Interviewer: The starting design is a 76-residue minibinder against a DUF3168 domain-containing protein.

Target sequence: MTESDLFHLLSPVLPSQVFPYVAPQEEPAITPPWLIFSFYDIDEDVLSGQASTMTQIQIDVYAKTPDMARDIRAKALLAIQVLAPVNIVRKQDYEPDTSLYRATIECQVWQ

Starting binder: QSNKDYNLSKREQRNIARDLRTGAEEVGGDFGREAFALLARVDSLPEAERKRELFRFHMLLHEIWYEQDERDLRNQ

Folding the sequences together gives this model.
């Protein structure tokens, strides 16, 4: 799985506001809501020589209200169902410096 | 050419570089050639220049992905 694969699944959830790893840092500043995704792979070494790869995915939605952040996260979770994600964890928090709510998915995908 | 000091951790720089390698292979053309040229010298660049070039290509790749989605929607 590549970053482009995940981008194309997620971009319809929030057009023009889905970014891998880091949001734009140029002016003008982007406005909420936006979605950040990140992942890393873990390769399992097996004695039989059969490799397996687990991808740990994180999706963060930033929004002005907690309901908006959770609603967009729900749509993001639906958008990635084709990847058959497992061990789904949902988290919520609040960033006081920016007055933004964050809704997070953490999950795993096996390849 | 911006003199902006981008906020990119070492981990983020590695993630972006990996993404650019894959993107260069998928997209090809002028973007692919320039991205591979950057990746061949990225470890030798001064930190500030490395961050600027990685971020610049990161945003170009995102724009290319966005344009692909726009084209695909029109063709459905």
């Amino acid at each position: 799985m590549t970053e482009s694969d995940l981008f194309h699944l997620l971009s319809p959830v929030l057009p023009s506001q889905v970014f891998p790893y880091v949001a734009p840092q140029e002016e003008p500043a982007i406005t909420p809501p936006w979605l950040i995704f990140s992942f890393y792979d873990i390769d399992e070494d097996v004695l039989s020589g059969q490799a397996s790869t687990m991808t740990q995915i994180q999706i963060d939605v930033y929004a002005k209200t907690p309901d908006m952040a959770r609603d967009i996260r729900a749509k993001a979770l639906l958008a990635i169902q084709v990847l058959a994600p497992v061990n789904i964890v949902r988290k919520q928090d609040y960033e006081p410096d920016t007055s933004l709510y964050r809704a997070t998915i953490e999950c795993q995908v096996w390849q | 050419q911006s003199n902006k000091d981008y906020n990119l951790s070492k981990r983020e720089q590695r993630n972006i570089a990996r993404d650019l390698r894959t993107g260069a292979e998928e997209v090809g053309g002028d973007f692919g050639r320039e991205a591979f040229a950057l990746l061949a010298r990225v470890d030798s660049l001064p930190e500030a220049e490395r961050k600027r070039e990685l971020f610049r290509f990161h945003m170009l790749l995102h724009e290319i992905w966005y344009e692909q989605d726009e084209r695909d929607l029109r063709n459905q």

How does it sit on the target?

Designer: All the structures and binding outcomes here are predictions from a modelled interface, not measurements. The binder's opening loop lies along target Val22, Gln25 and Glu26. Helix 1 runs past target Val22 and Tyr21 to Thr2, Glu3 and Ser4. Helix 3 stretches from the target loop around Pro24, across Pro20, to the target helix bearing Phe7 and His8.

Interviewer: With that as the current lead, what do N7D and L8V do together?

Designer: Predicted affinity is far lower. In the binder's loop, Asn7 makes a backbone hydrogen bond to target Gln25, and Leu8 rests on target Val22. The mutant has no reliable pose, and the effects of the added charge and the shorter side chain can't be separated.

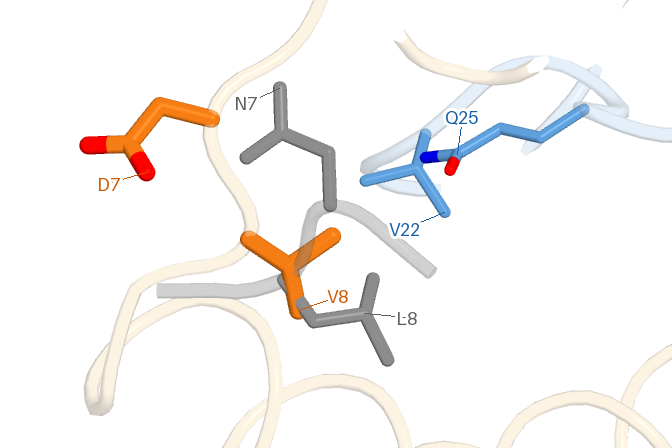
N7D and L8V overlaid on the earlier pose, with old side chains gray, new ones orange, and target Val22 and Gln25 blue. Throughout, dashed lines are the polar contacts of just the one model drawn; the discussion ignores those that don't recur across predictions.

Interviewer: What about Y6E, in the same loop?

Designer: It scores far below the current lead. Binder Tyr6 lies against target Gln25 and Glu26 and hydrogen-bonds to the latter. The mutant can't be placed with confidence, but trading the ring for a negative charge beside a glutamate is plausibly unfavorable.

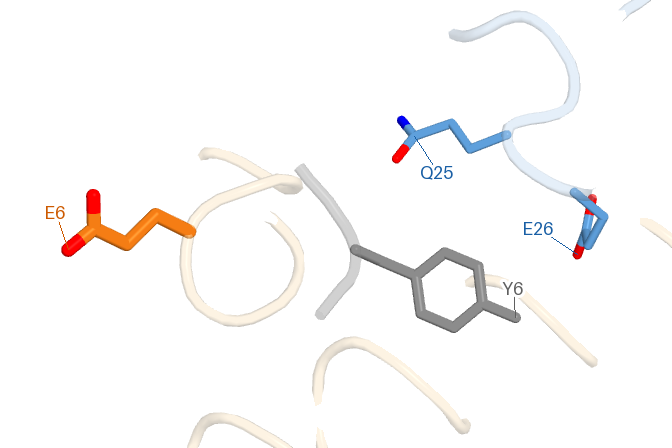
Y6E overlaid on the earlier pose, near target Gln25 and Glu26.

Interviewer: And M59V, in helix 3?

Designer: The modelled interaction gets much weaker. Binder Met59 reaches target Pro24, and with valine no dependable pose emerges. A short, beta-branched residue may lack the reach, and it generally suits a helix less well.

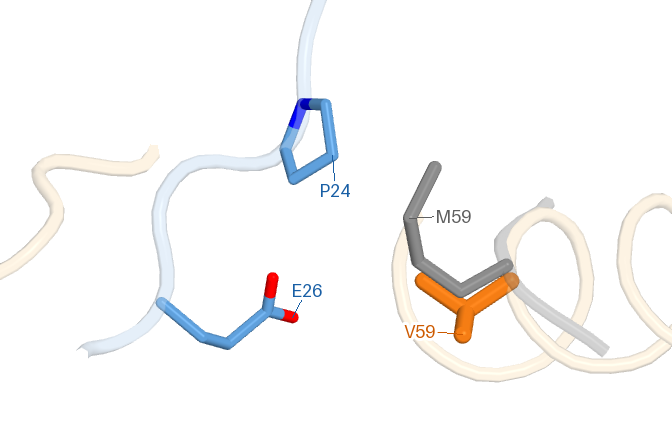
M59V overlaid on the earlier pose, near target Pro24 and Glu26.

Interviewer: How does Y6L fare?

Designer: Predicted affinity is lower. Leucine keeps none of the tyrosine's steady contacts with target Gln25 and Glu26, and binder Lys4 also loses its packing and hydrogen bond with Gln25. Hydrophobicity alone seems insufficient here, and the tyrosine may help position the surrounding loop.

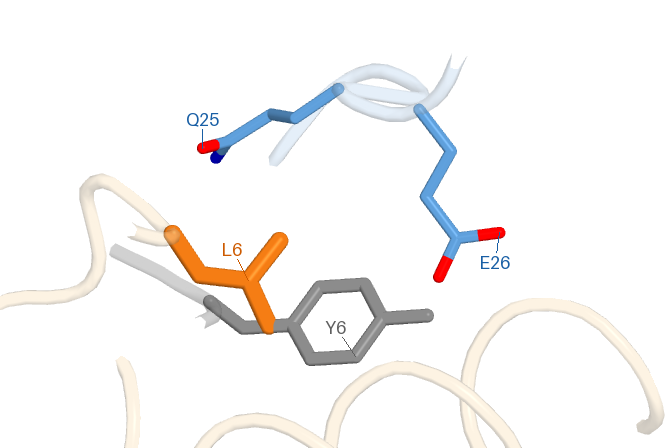
Y6L with target Gln25 and Glu26.

Interviewer: What happens with D19L, in helix 1?

Designer: The modelled interaction gets much stronger, and this mutant becomes the current lead. Binder Asp19 sits against target Glu3, bringing like charges together. Leucine still touches Glu3 and also nestles against target Pro20 and Tyr21. The gain probably comes from relieving repulsion while giving those rings a nonpolar neighbor.

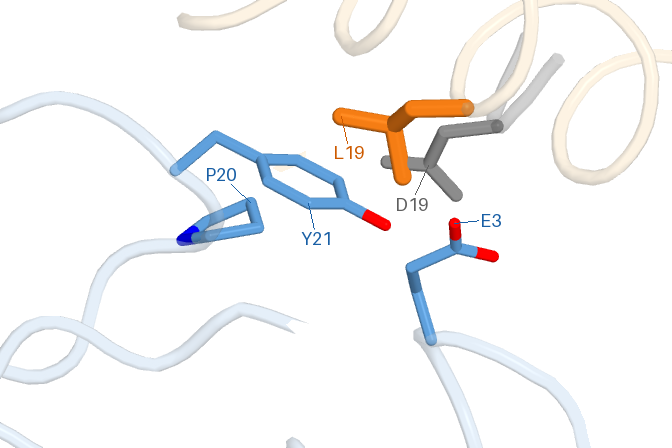
D19L with target Glu3, Pro20 and Tyr21.

Interviewer: With Leu19 in place, what does E26L do?

Designer: That mutant scores far below the current lead. The binder's own Glu26, in helix 1, hydrogen-bonds to target Thr2 and Ser4. Leucine only grazes Ser4, and binder Phe55 loses contact with target Ala23. This polar patch appears to need a hydrogen-bonding partner, a role leucine's side chain cannot fill.

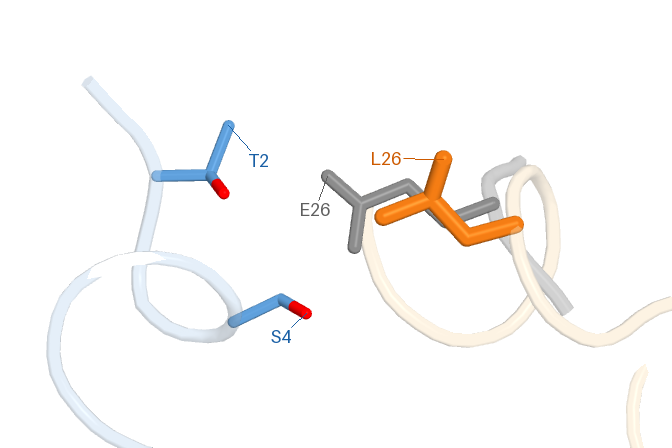
E26L with target Thr2 and Ser4.

Interviewer: How about K4Y with Q68N?

Designer: Predicted affinity is much lower. Binder Lys4, in the loop, hydrogen-bonds to the backbone of target Gln25, and binder Gln68, in helix 3, to target His8. Neither replacement holds a steady contact, though binder Tyr66 gains packing with target Pro15, and binder Asp69 with His8. Either lost bond could matter, and asparagine may simply be too short.

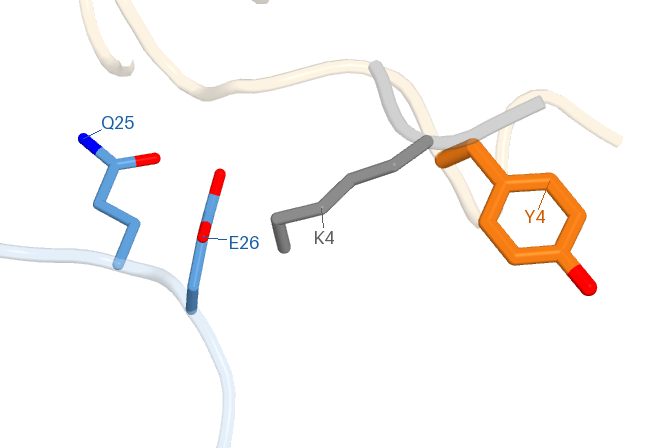
K4Y with target Gln25 and Glu26.

Interviewer: And Y6S paired with Q68M?

Designer: The modelled interaction weakens greatly. Serine gives up the tyrosine's contacts with target Gln25 and Glu26, and methionine loses the bond to target His8. Binder Asn7 and Phe55 also let go of Gln25, while binder Asp69 gains packing with His8. This fits a need for tyrosine at position 6, though either mutation could contribute.

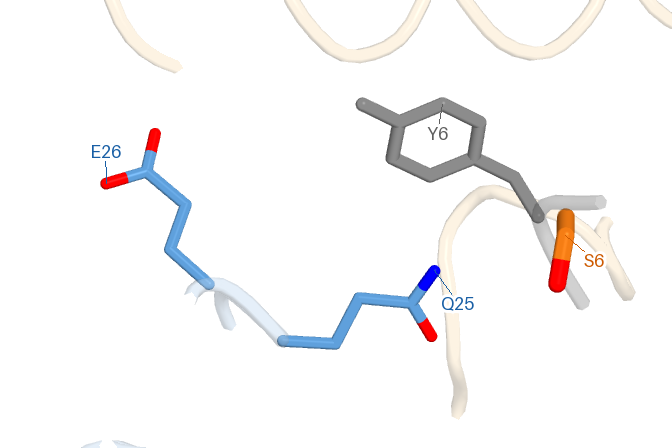
Y6S with target Gln25 and Glu26.

Interviewer: What comes of combining N7D and E26S?

Designer: The pair scores far below the current lead. Binder Asp7 only brushes target Gln25, without the backbone bond, and binder Ser26 loses the bonds to target Thr2 and Ser4. Serine can hydrogen-bond but probably can't span the gap. Binder His58 and Trp65 also lose packing with target Val22 and Pro20, respectively, and neither mutation can be singled out.

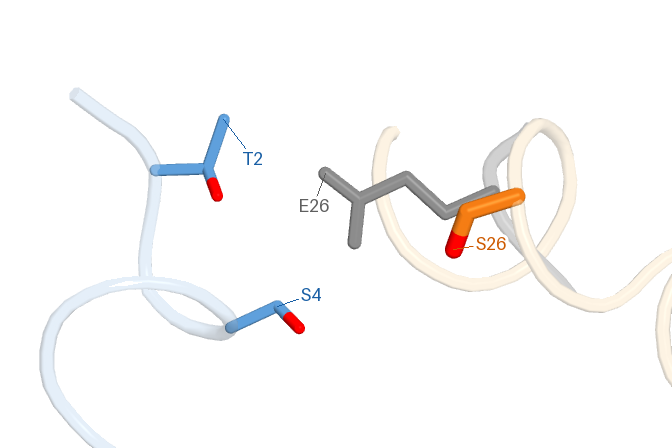
E26S with target Thr2 and Ser4.

Interviewer: What about L8R with N15L?

Designer: Predicted affinity is far lower. Binder Leu8, in the loop, meets target Val22, and binder Asn15, in helix 1, meets target Tyr21. A charged arginine may be a poor neighbor for valine, but with two mutations and no trustworthy pose, that remains a guess.

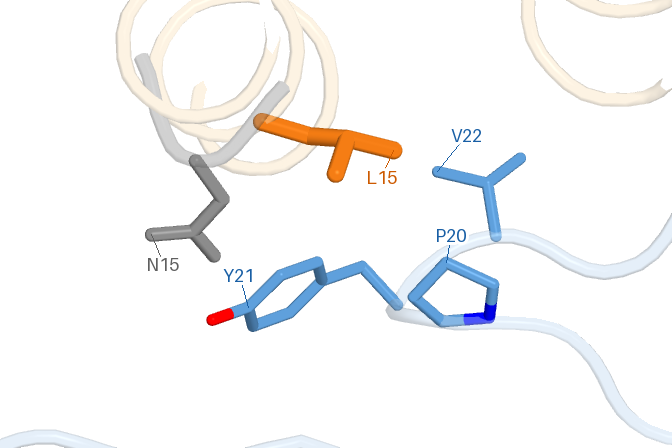
N15L with target Pro20, Tyr21 and Val22.

Interviewer: How do G32S and F55M fare together?

Designer: This mutant scores above the current lead and replaces it. Binder position 32, in helix 2, has no steady target contact before or after. In helix 3, Phe55 spans target Val22 through Gln25, whereas Met55 touches just Val22 and Pro24. Around it, binder Ile16 now meets Val22, binder His58 gains a hydrogen bond to that valine's backbone, and binder Met59 shifts from target Pro24 to Glu26. Flexible methionine may let its neighbors settle closer, though the serine could contribute indirectly.

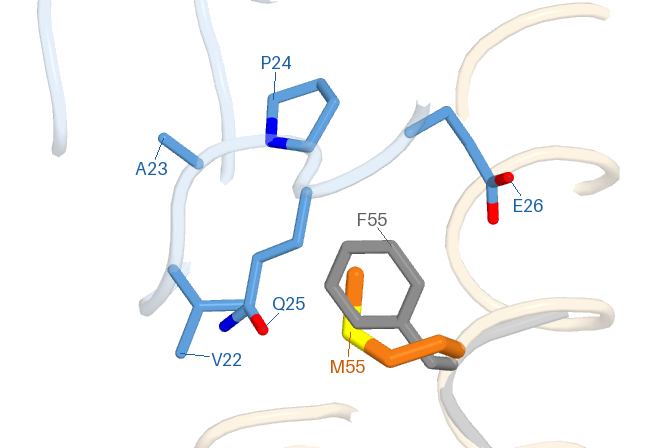
F55M with target Val22, Ala23, Pro24, Gln25 and Glu26.

Interviewer: Carrying those forward, what does W65Q do?

Designer: The modelled interaction becomes far weaker. Binder Trp65, in helix 3, covers target Glu3, Ser4, Phe7, His8 and Pro20. The mutant has no convincing pose, probably because a slim, polar glutamine cannot replace the broad indole ring.

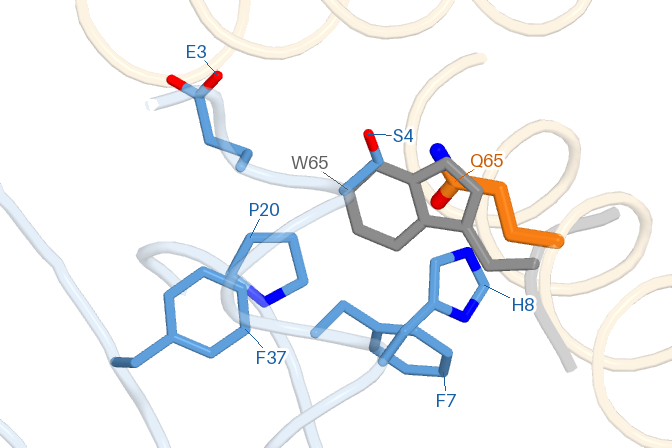
W65Q overlaid on the earlier pose, near target Glu3, Ser4, Phe7, His8 and Pro20.

Interviewer: And H58Y with D69Y, both in helix 3?

Designer: Predicted affinity is about the same, so the current lead stays. Tyr58 preserves the histidine's packing and hydrogen bonds to the backbone of target Pro20 and Val22. Tyr69 trades the aspartate's bonds to target His8 and Ser11 for packing against Ser11 and Pro12. Other contacts shuffle, with binder Gln68 losing its His8 bond and binder Met59 regaining target Pro24, so gains and losses may cancel.

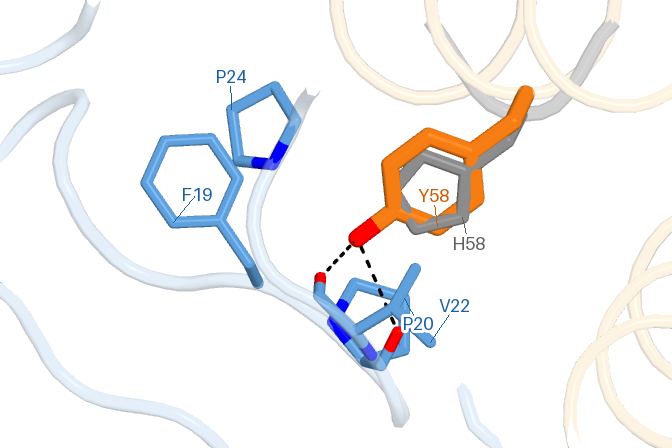
H58Y with target Phe19, Pro20, Val22 and Pro24.

Interviewer: What happens with E12L, in helix 1?

Designer: It scores far below the current lead. Binder Glu12 leans on target Val22, and the mutant's placement is uncertain. That contact doesn't explain the result, since leucine would ordinarily suit a valine neighbor.

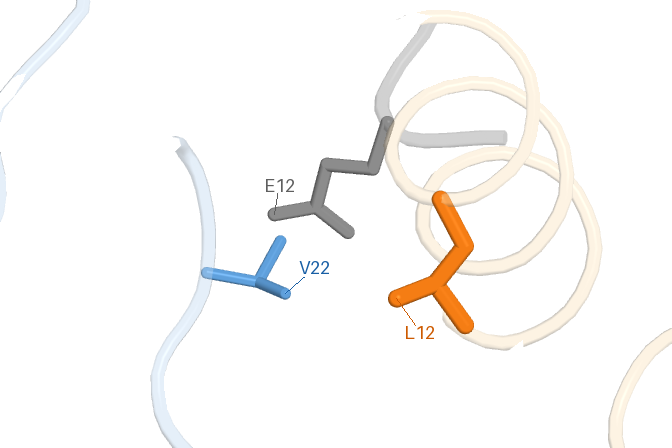
E12L overlaid on the earlier pose, near target Val22.

Interviewer: How about W65D together with D69I?

Designer: Predicted affinity is much lower, and there is no reliable pose. Aspartate removes the binder's large ring and could put negative charge near target Glu3, while isoleucine's side chain cannot hydrogen-bond to target His8 or Ser11. Given W65Q, losing the tryptophan may be explanation enough.

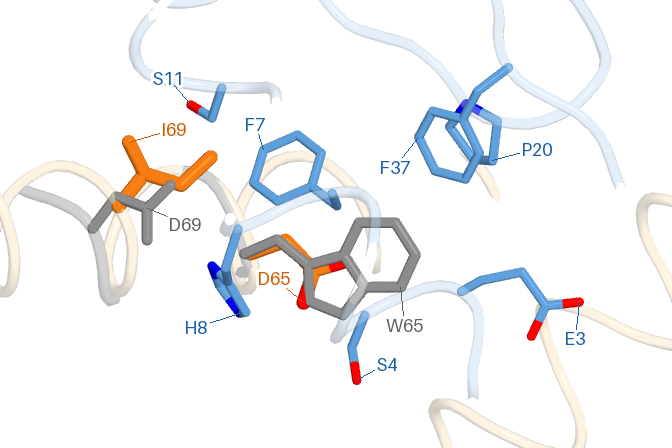
W65D and D69I overlaid on the earlier pose, near target Glu3, Phe7, His8, Ser11 and Pro20.

Interviewer: What does R18M do, in helix 1?

Designer: The modelled interaction is essentially unchanged, and the mutation isn't kept. Binder Arg18 forms a salt bridge with target Glu3 in the starting design, but in the current lead it only skims target Tyr21 and Phe39, so there seems little to lose. Methionine rests against Tyr21. Meanwhile, binder Lys4 gains a salt bridge to target Glu27, and binder Trp65 loses contact with target His8.

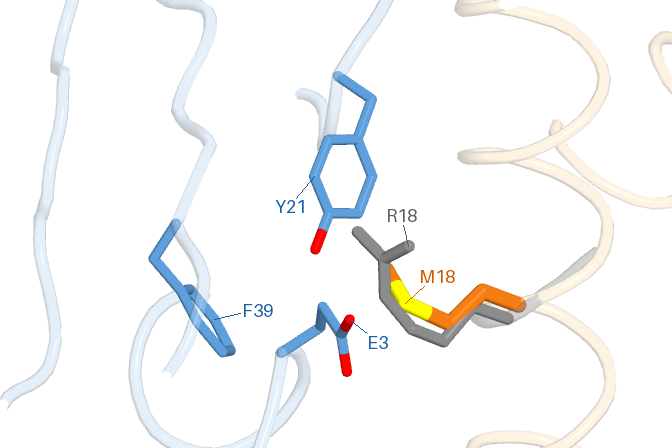
R18M with target Glu3, Tyr21 and Phe39.

Interviewer: And Y6E combined with E12R?

Designer: This mutant scores far below the current lead. Binder Arg12 keeps the contact with target Val22, but binder Glu6 has no steady hold on target Gln25 or Glu26. Binder Lys4 and His58 also lose their hydrogen bonds to the backbone of Gln25 and Val22, respectively. Y6E is already costly alone in the starting design, so the arginine's share is unclear.

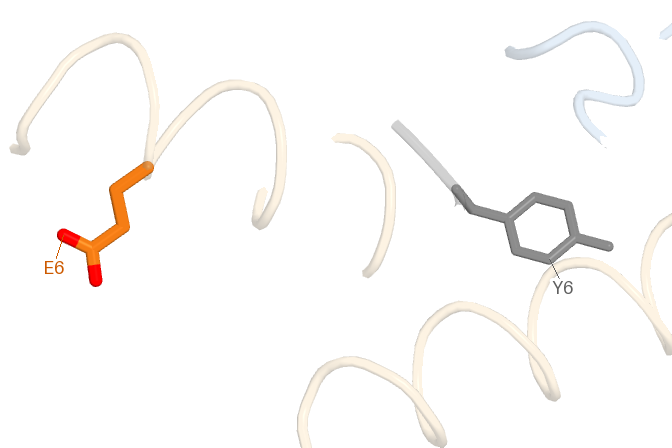
Y6E, with the earlier binder overlaid on the mutant's pose.

Interviewer: Which design comes out best overall?

Designer: The one carrying D19L, G32S and F55M, whose predicted affinity is far higher than the starting design's and whose interface is modelled with confidence.

Its sequence: QSNKDYNLSKREQRNIARLLRTGAEEVGGDFSREAFALLARVDSLPEAERKRELMRFHMLLHEIWYEQDERDLRNQ

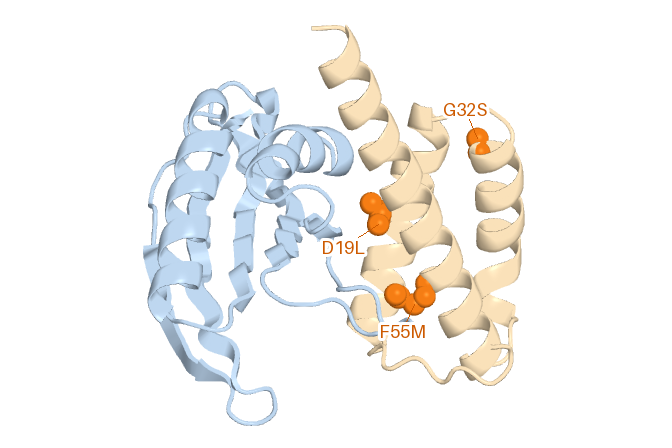
The final complex, with the target pale blue, the binder pale orange, and side chains that differ from the start as orange spheres.

Interviewer: So what does this target want from a binder?

Designer: The predictions favor leucine at binder position 19, against target Pro20 and Tyr21, over an acid beside Glu3. They favor the binder's aromatic Trp65 over the target's Phe7 patch, and its Tyr6 against target Gln25 and Glu26. Binder position 26 appears to need a long hydrogen-bonding side chain for target Thr2 and Ser4. Flexible methionines at binder positions 55 and 59 suit the target loop around Pro24, although the evidence for Met55 comes only alongside Ser32.

Binder position 18 tolerates methionine, and positions 58 and 69 accept tyrosines as a pair. The predictions argue against removing the rings at 6 or 65, shortening Met59 to valine, or adding hydrophobic residues indiscriminately: leucine greatly raises predicted affinity at 19 and greatly lowers it at 12 and 26.